An antibody Fv against Rickettsia bellii FabZ

We begin with an antibody Fv whose loops sit against several strands and neighbouring loops of FabZ, the 3-hydroxyacyl-[acyl-carrier-protein] dehydratase of Rickettsia bellii. Every structure and outcome we discuss is computed, with nothing measured at the bench.

Here is the target: MTIDITEIMDLIPHRYPFLLVDKVVEIDPNKSITGIKNVTVNEPQFTGHFPARPVMPGVLMVEAMTQLAAILVAKSLGSTKNKEVFLMAIENSKFRKVVQPGDTMHIHATIDQQRANVWKFSSTVKVDGEMAAESKFTAMIKDKS

And here is the starting design: VH: QVQLQQSDAELVKPGASVKISCKASGYTLNIYRVHWVKQKPEQGLEWIGYIIQLFDEIKYNEKFKGKATLTADKSSSTAYMQLNSLTSEDSAVYFCKMRSLDYWGQGTTLTVSS VL: DIVMTQSQKFMSTSLGNRVSVTCKASQNIQGYIAWFQQKPGQSPKTLIYSADKRASGVPDRFTGSGSGTDFTLTINNVQSEDLAEYFCQQYATLPDTFGGGTKLEIK

Computed backbone of the complex, before any changes:
Amino acid sequence: MTIDITEIMDLIPHRYPFLLVDKVVEIDPNKSITGIKNVTVNEPQFTGHFPARPVMPGVLMVEAMTQLAAILVAKSLGSTKNKEVFLMAIENSKFRKVVQPGDTMHIHATIDQQRANVWKFSSTVKVDGEMAAESKFTAMIKDKS
Amino acid sequence: QVQLQQSDAELVKPGASVKISCKASGYTLNIYRVHWVKQKPEQGLEWIGYIIQLFDEIKYNEKFKGKATLTADKSSSTAYMQLNSLTSEDSAVYFCKMRSLDYWGQGTTLTVSS
Amino acid sequence: DIVMTQSQKFMSTSLGNRVSVTCKASQNIQGYIAWFQQKPGQSPKTLIYSADKRASGVPDRFTGSGSGTDFTLTINNVQSEDLAEYFCQQYATLPDTFGGGTKLEIK
């Protein structure tokens, strides 16, 4: 089961330049999700990070992880039409490999716990089979008023 | 043509172990979930577990913990299932499958007899 | 574990007819159900996933429907090559579980 960019745009509100998941490769509802983000030189962050050497910011790798987790939440609940996702905490982030234009980020996110409207995740990013980033984060899912 | 090719049928004695292979052509396996399924004649299908090699994620049906061990080899695009301490109850056809690509292997018949 | 029940083990029909194979889950699985066809001596083939989406290359005479706990595979205009056993599977909650199967015979 794959999810292309048009369905991703239906599942989460993020848009250019802040939509950082290109494709979902696989999803196991209520459990885990795998997606990809192709890193390209024409992305706006590289004008400033860094002018002499483009490097994918670590915080944007974590953002990609959280967007992928939001897709997992949407599919796990069946509908997020009237829901908002609030990122509450980012914990234990580690960045182990420089990621740059030409790299493909393979992103995996797993639900560690779900209690009422609070969801905890573990996520990793791999490039060329090597760990580039890992993080844990907590999100709260609320109904829109 | 993209296929999941499984190893040949096995005839083995009780107490032995076997290792069944599942090789993908046209794709790497390591980013995809590879499921294993048991089918006994007249008894339907049972899910054994899955592996995603790239992320070291392995899940087993509790019924098969200790019986089955799932591994994969990135360089050869091959997933493996080892079945231990074989009994006649393990005689079945075993399939690998990749849900996201909608592929089933052709099946591997295991016969455990004295 | 979620029990998937296919209440009819055997069905018989004639060419051109419409048949429906049913599957009931013991708890809500939303739409995370797949349907497989297995012809005698062959491996299973995916027909339907996500309750109502046809897999690549599957004729449009195969349709899936249902949500929650009650699901149906409908075969319109039954052809001779549809002689097979049909299984449902849920993948909402581990362990994945299968229905017992429904054998379709064609007169």

We number sequentially along each chain, without an antibody numbering scheme. Heavy-chain F55 lies across target T34, H106, I107, H108 and K126, with heavy-chain L54 and I31 also against H106. Heavy-chain Y32, R33 and S100 gather around target E26. Light-chain Y32 rests on target P29, and light-chain Y91 on target M1. Each design is made from the best one so far, which we call the template.

Design 1. Relative to the starting template, light-chain L94W makes the predicted interaction stronger. The leucine only grazes target D28, whereas the tryptophan rests against both D28 and K31, so the broad ring plausibly covers surface the leucine cannot reach. Elsewhere, heavy-chain D56 gains a salt bridge to target K126 and the light chain gains hydrogen bonds to target N30 and K31, while heavy-chain E57 loses one to target S32. We keep the mutation.

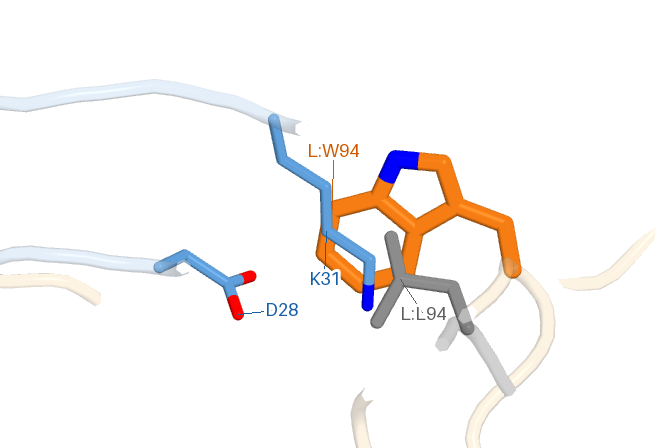
Light-chain L94W beside target D28 and K31, with the old side chain gray, the new one orange and target residues blue. In every panel, a dashed line is a polar contact in that particular model; only those that persist from model to model count as bonds in the text.

Design 2. The consequence of heavy-chain R33S and S100A with light-chain Y32H and Y91K is strengthened binding in the prediction. Heavy-chain S33 trades the arginine's salt bridge with target E26 for a hydrogen bond, and heavy-chain A100 stays against E26. Light-chain H32 still rests on target P29, its hydrogen bond moving from the backbone of target K75 to that of S76. Light-chain K91 retains a backbone hydrogen bond to target K31. We cannot credit any one mutation, and all four enter the template.

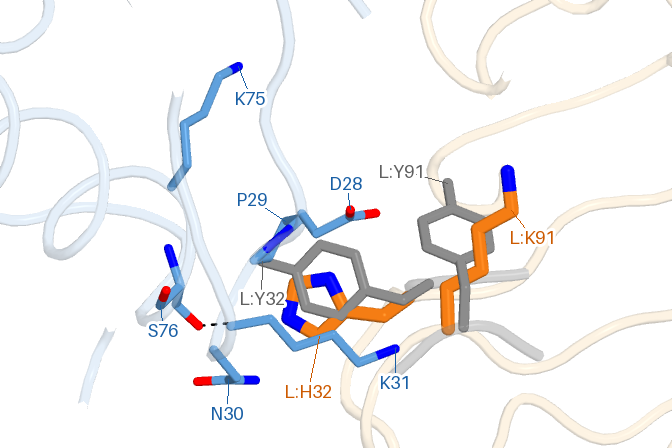
Light-chain Y32H and Y91K with target D28, P29, N30, K31, K75 and S76.

Design 3. As a variant of the template, heavy-chain L101F is predicted to be a stronger binder. Neither side chain makes lasting contact with the target. Elsewhere, heavy-chain L54 picks up target G129, and heavy-chain A100 loses a backbone hydrogen bond to target E26. These contacts do not explain the gain, but F101 carries forward.

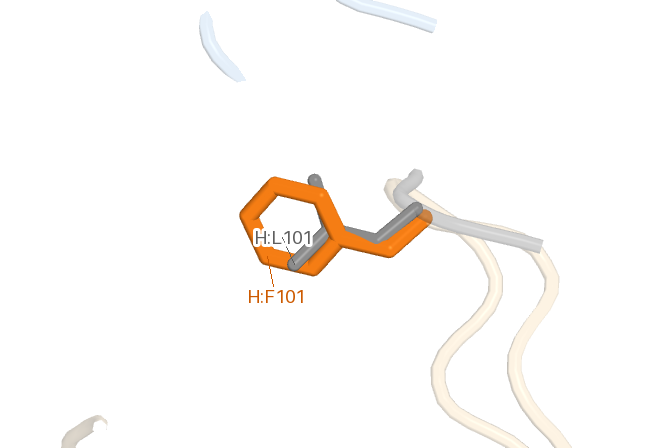
Heavy-chain L101F, with no target residue near enough to draw.

Design 4. We expect heavy-chain F55K to leave the antibody binding far less tightly. The phenylalanine spans target T34, H106, I107, H108 and K126; with lysine, the antibody has no reliable placement, so we have no new contacts to read. Presumably a flexible, charged chain cannot replace a flat ring on these strands, especially beside the positive K126. The template stands.

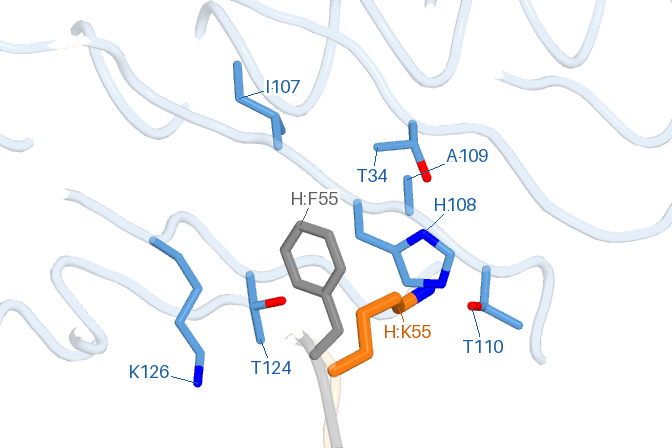
Heavy-chain F55K laid onto the earlier design's pose, near target T34, I107, H108 and K126.

Design 5. Compared with the template, heavy-chain I52Q, L54D and A100K with light-chain W94Y make the modelled interaction much weaker. In the template, heavy-chain I52 only brushes target H108, but L54 covers target H106, K126 and G129, A100 sits against target M1 and E26, and light-chain W94 lies on target K31. The new pose is uncertain. Charge replacing the leucine or crowding at the alanine could be responsible, though we cannot separate the mutations. We keep none.

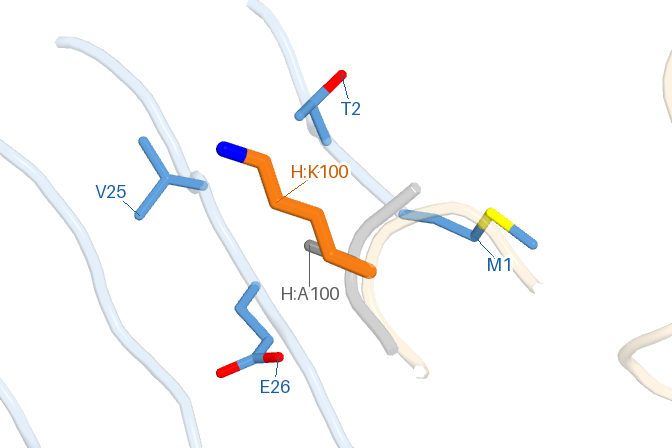
Heavy-chain A100K with target M1, T2, V25 and E26.

Design 6. The computed consequence of light-chain D96Q is greatly weakened binding. The aspartate forms a salt bridge with target K31, and with glutamine no convincing complex emerges. Glutamine can hydrogen bond but is neutral, which suggests that the negative charge matters here. D96 stays.

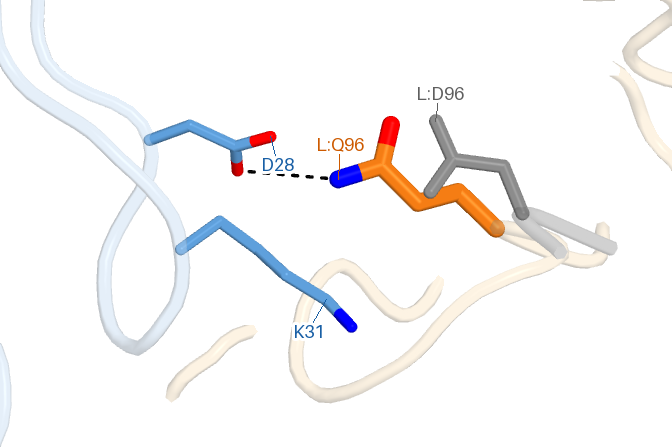
Light-chain D96Q with target D28 and K31.

Design 7. The variant with heavy-chain L54S and F55N is a far weaker predicted binder than the template. Two hydrophobic side chains that share target H106 and K126 become small and polar, and the antibody finds no dependable pose. Lost packing over the strands is the likely reason, though we cannot divide the blame. The template is unchanged.

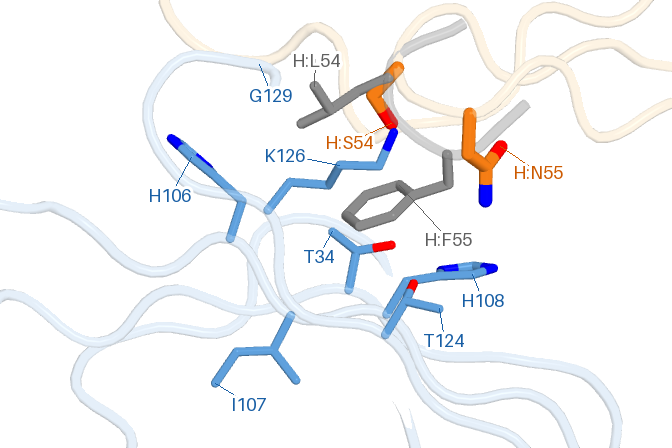
Heavy-chain L54S and F55N laid onto the earlier design's pose, near target T34, H106, H108, K126 and G129.

Design 8. Heavy-chain F55D is expected to leave the antibody holding the target much less tightly. The ring that covers the patch around target H108 is gone, and no clear binding mode takes over. We might imagine aspartate pairing with target K126, but both charges have now fared badly here, pointing to the loss of the large nonpolar surface. We retain F55.

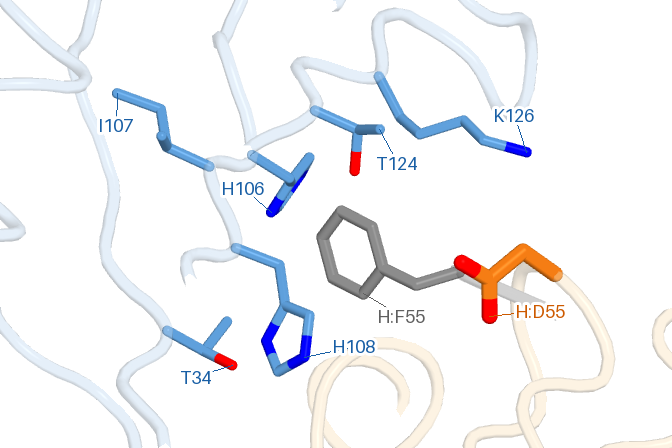
Heavy-chain F55D laid onto the earlier design's pose, near target T34, H106, H108 and K126.

Design 9. Relative to the template, heavy-chain Y32F and L54P make the predicted interaction far weaker. In the template, Y32 only skims target V25 and E26, while L54 both packs against target K126 and makes a backbone hydrogen bond to it. Proline constrains the backbone and lacks an amide hydrogen, so it may disturb that arrangement. With paired mutations and no trustworthy pose, that remains a guess. Both are dropped.

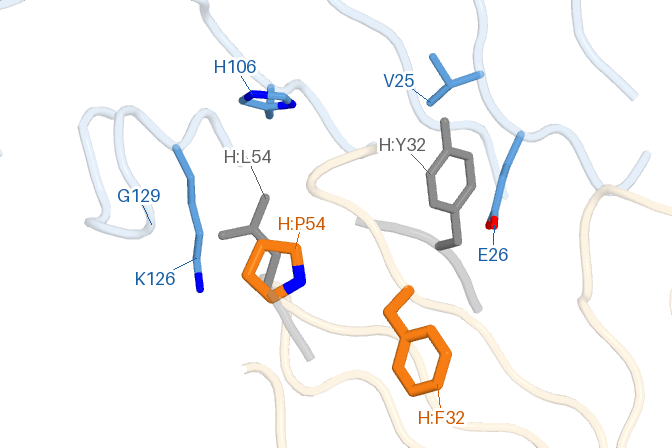
Heavy-chain L54P and Y32F with target V25, E26, H106, K126 and G129.

Design 10. The result of heavy-chain I31N, F55R and A100Y with light-chain H32L is sharply weakened binding in the model. All four replace packing residues: heavy-chain I31 and F55 around target H106, heavy-chain A100 on target E26, and light-chain H32 on target P29. The new complex is poorly defined. Losing F55 could be enough, judging by its single mutations, but the others may contribute. We stay with the template.

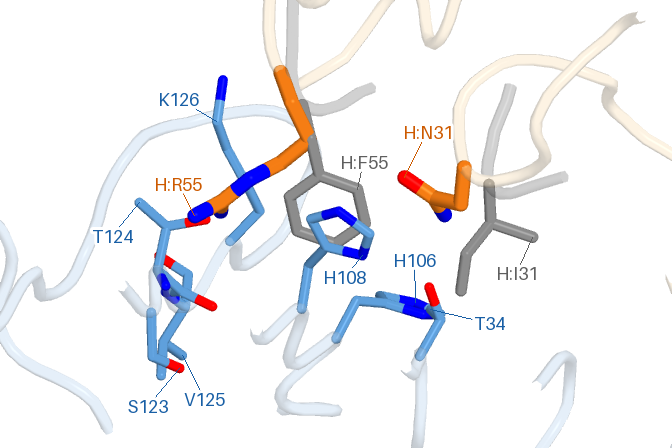
Heavy-chain F55R and I31N laid onto the earlier design's pose, near target T34, H106, H108 and K126.

Design 11. With heavy-chain R99L and light-chain A92Y, the variant is a stronger predicted binder. The arginine forms a salt bridge with target D28 but also sits near the like charge of target K31. Leucine lies against target E26 and D28, perhaps repaying the lost bridge by removing that repulsion. Where the alanine hardly reaches target N30, the tyrosine makes a backbone hydrogen bond to it. Heavy-chain A100 also regains its bond to target E26, and light-chain H32 settles against target N30 and S76. The gain belongs to the pair, and both join the template.

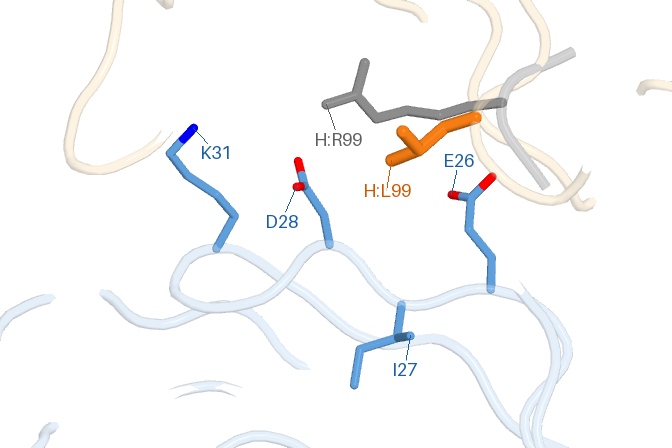
Heavy-chain R99L with target E26, I27, D28 and K31.

Design 12. We expect heavy-chain F55N, A100W and F101N with light-chain Y92H to leave binding far looser. Heavy-chain F55 again loses its ring, and a bulky tryptophan replaces A100, whose backbone bonds to target M1 and E26. Heavy-chain F101 only grazes target M1 and T2 in the template, while light-chain Y92 bonds to target N30. Lost packing and crowding are both plausible, but there is no credible pose to inspect. None carries forward.

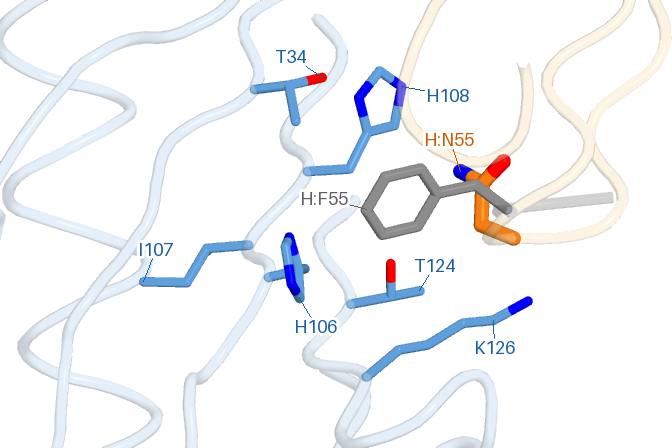
Heavy-chain F55N with target T34, H106, I107, H108 and K126.

Design 13. Against the template, heavy-chain E57I makes the predicted interaction neither appreciably stronger nor weaker. Glutamate both touches target H108 and hydrogen bonds to it; isoleucine keeps only the packing. The bond seems dispensable, or else nonpolar contact compensates. The template keeps E57.

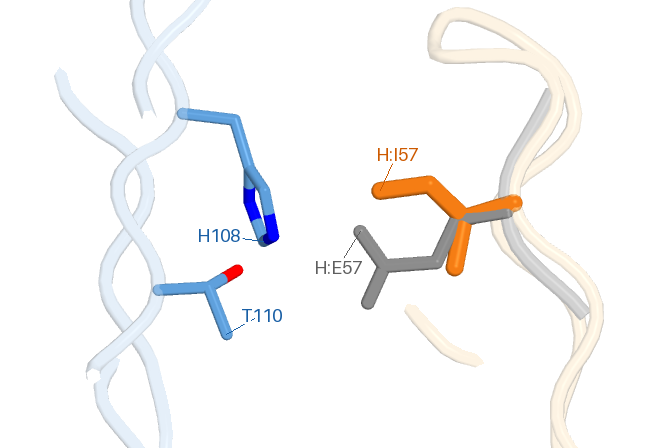
Heavy-chain E57I with target H108 and T110.

Design 14. The modelled consequence of light-chain Y49H is roughly preserved binding. At this framework position, tyrosine and histidine both rest on target M1, so either ring appears to serve. We leave Y49 in place.

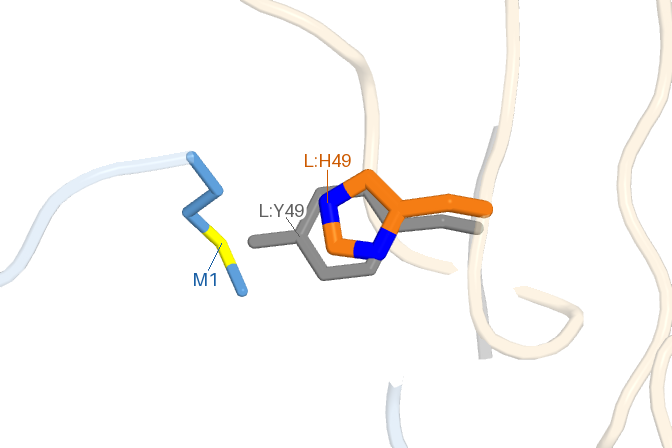
Light-chain Y49H with target M1.

The best overall is design 11, predicted to bind far better than the start, with a confidently modelled interface. It carries heavy-chain R33S, R99L, S100A and L101F, and light-chain Y32H, Y91K, A92Y and L94W.

Here is its sequence: VH: QVQLQQSDAELVKPGASVKISCKASGYTLNIYSVHWVKQKPEQGLEWIGYIIQLFDEIKYNEKFKGKATLTADKSSSTAYMQLNSLTSEDSAVYFCKMLAFDYWGQGTTLTVSS VL: DIVMTQSQKFMSTSLGNRVSVTCKASQNIQGHIAWFQQKPGQSPKTLIYSADKRASGVPDRFTGSGSGTDFTLTINNVQSEDLAEYFCQQKYTWPDTFGGGTKLEIK

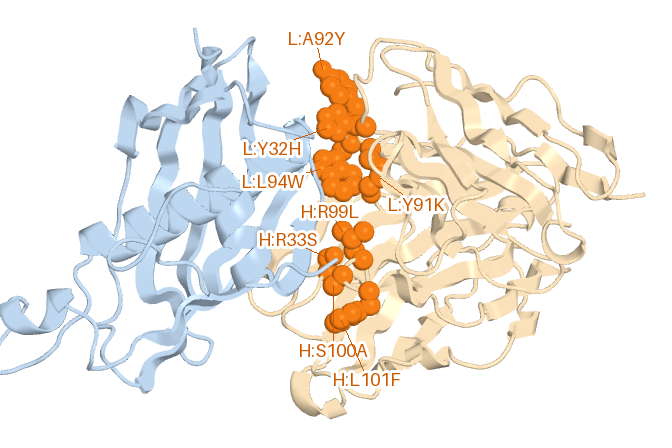
The whole final complex, target pale blue and antibody pale orange, with side chains that differ from the start as orange spheres.

So what does this target want? On the strands around target H106, H108 and K126, the predictions favor hydrophobic cover: phenylalanine at heavy-chain 55 and, less certainly, leucine at 54. At target K31, they favor a broad ring at light-chain 94 and a negative charge at light-chain 96. Around target E26 and D28, they favor uncharged heavy-chain S33, L99 and A100, with light-chain K91 bridging to D28, though these all arrive in combinations. They also prefer phenylalanine to leucine at heavy-chain 101, despite little direct contact.

Heavy-chain 57 and light-chain 49 each tolerate the one replacement tried, which keeps their packing. What the predictions tell us to avoid is a charge at heavy-chain 55 or loss of the charge at light-chain 96. On the weaker evidence of combined mutations, they also disfavor small polar residues at heavy-chain 54 and 55, proline at 54, and bulk at heavy-chain 100.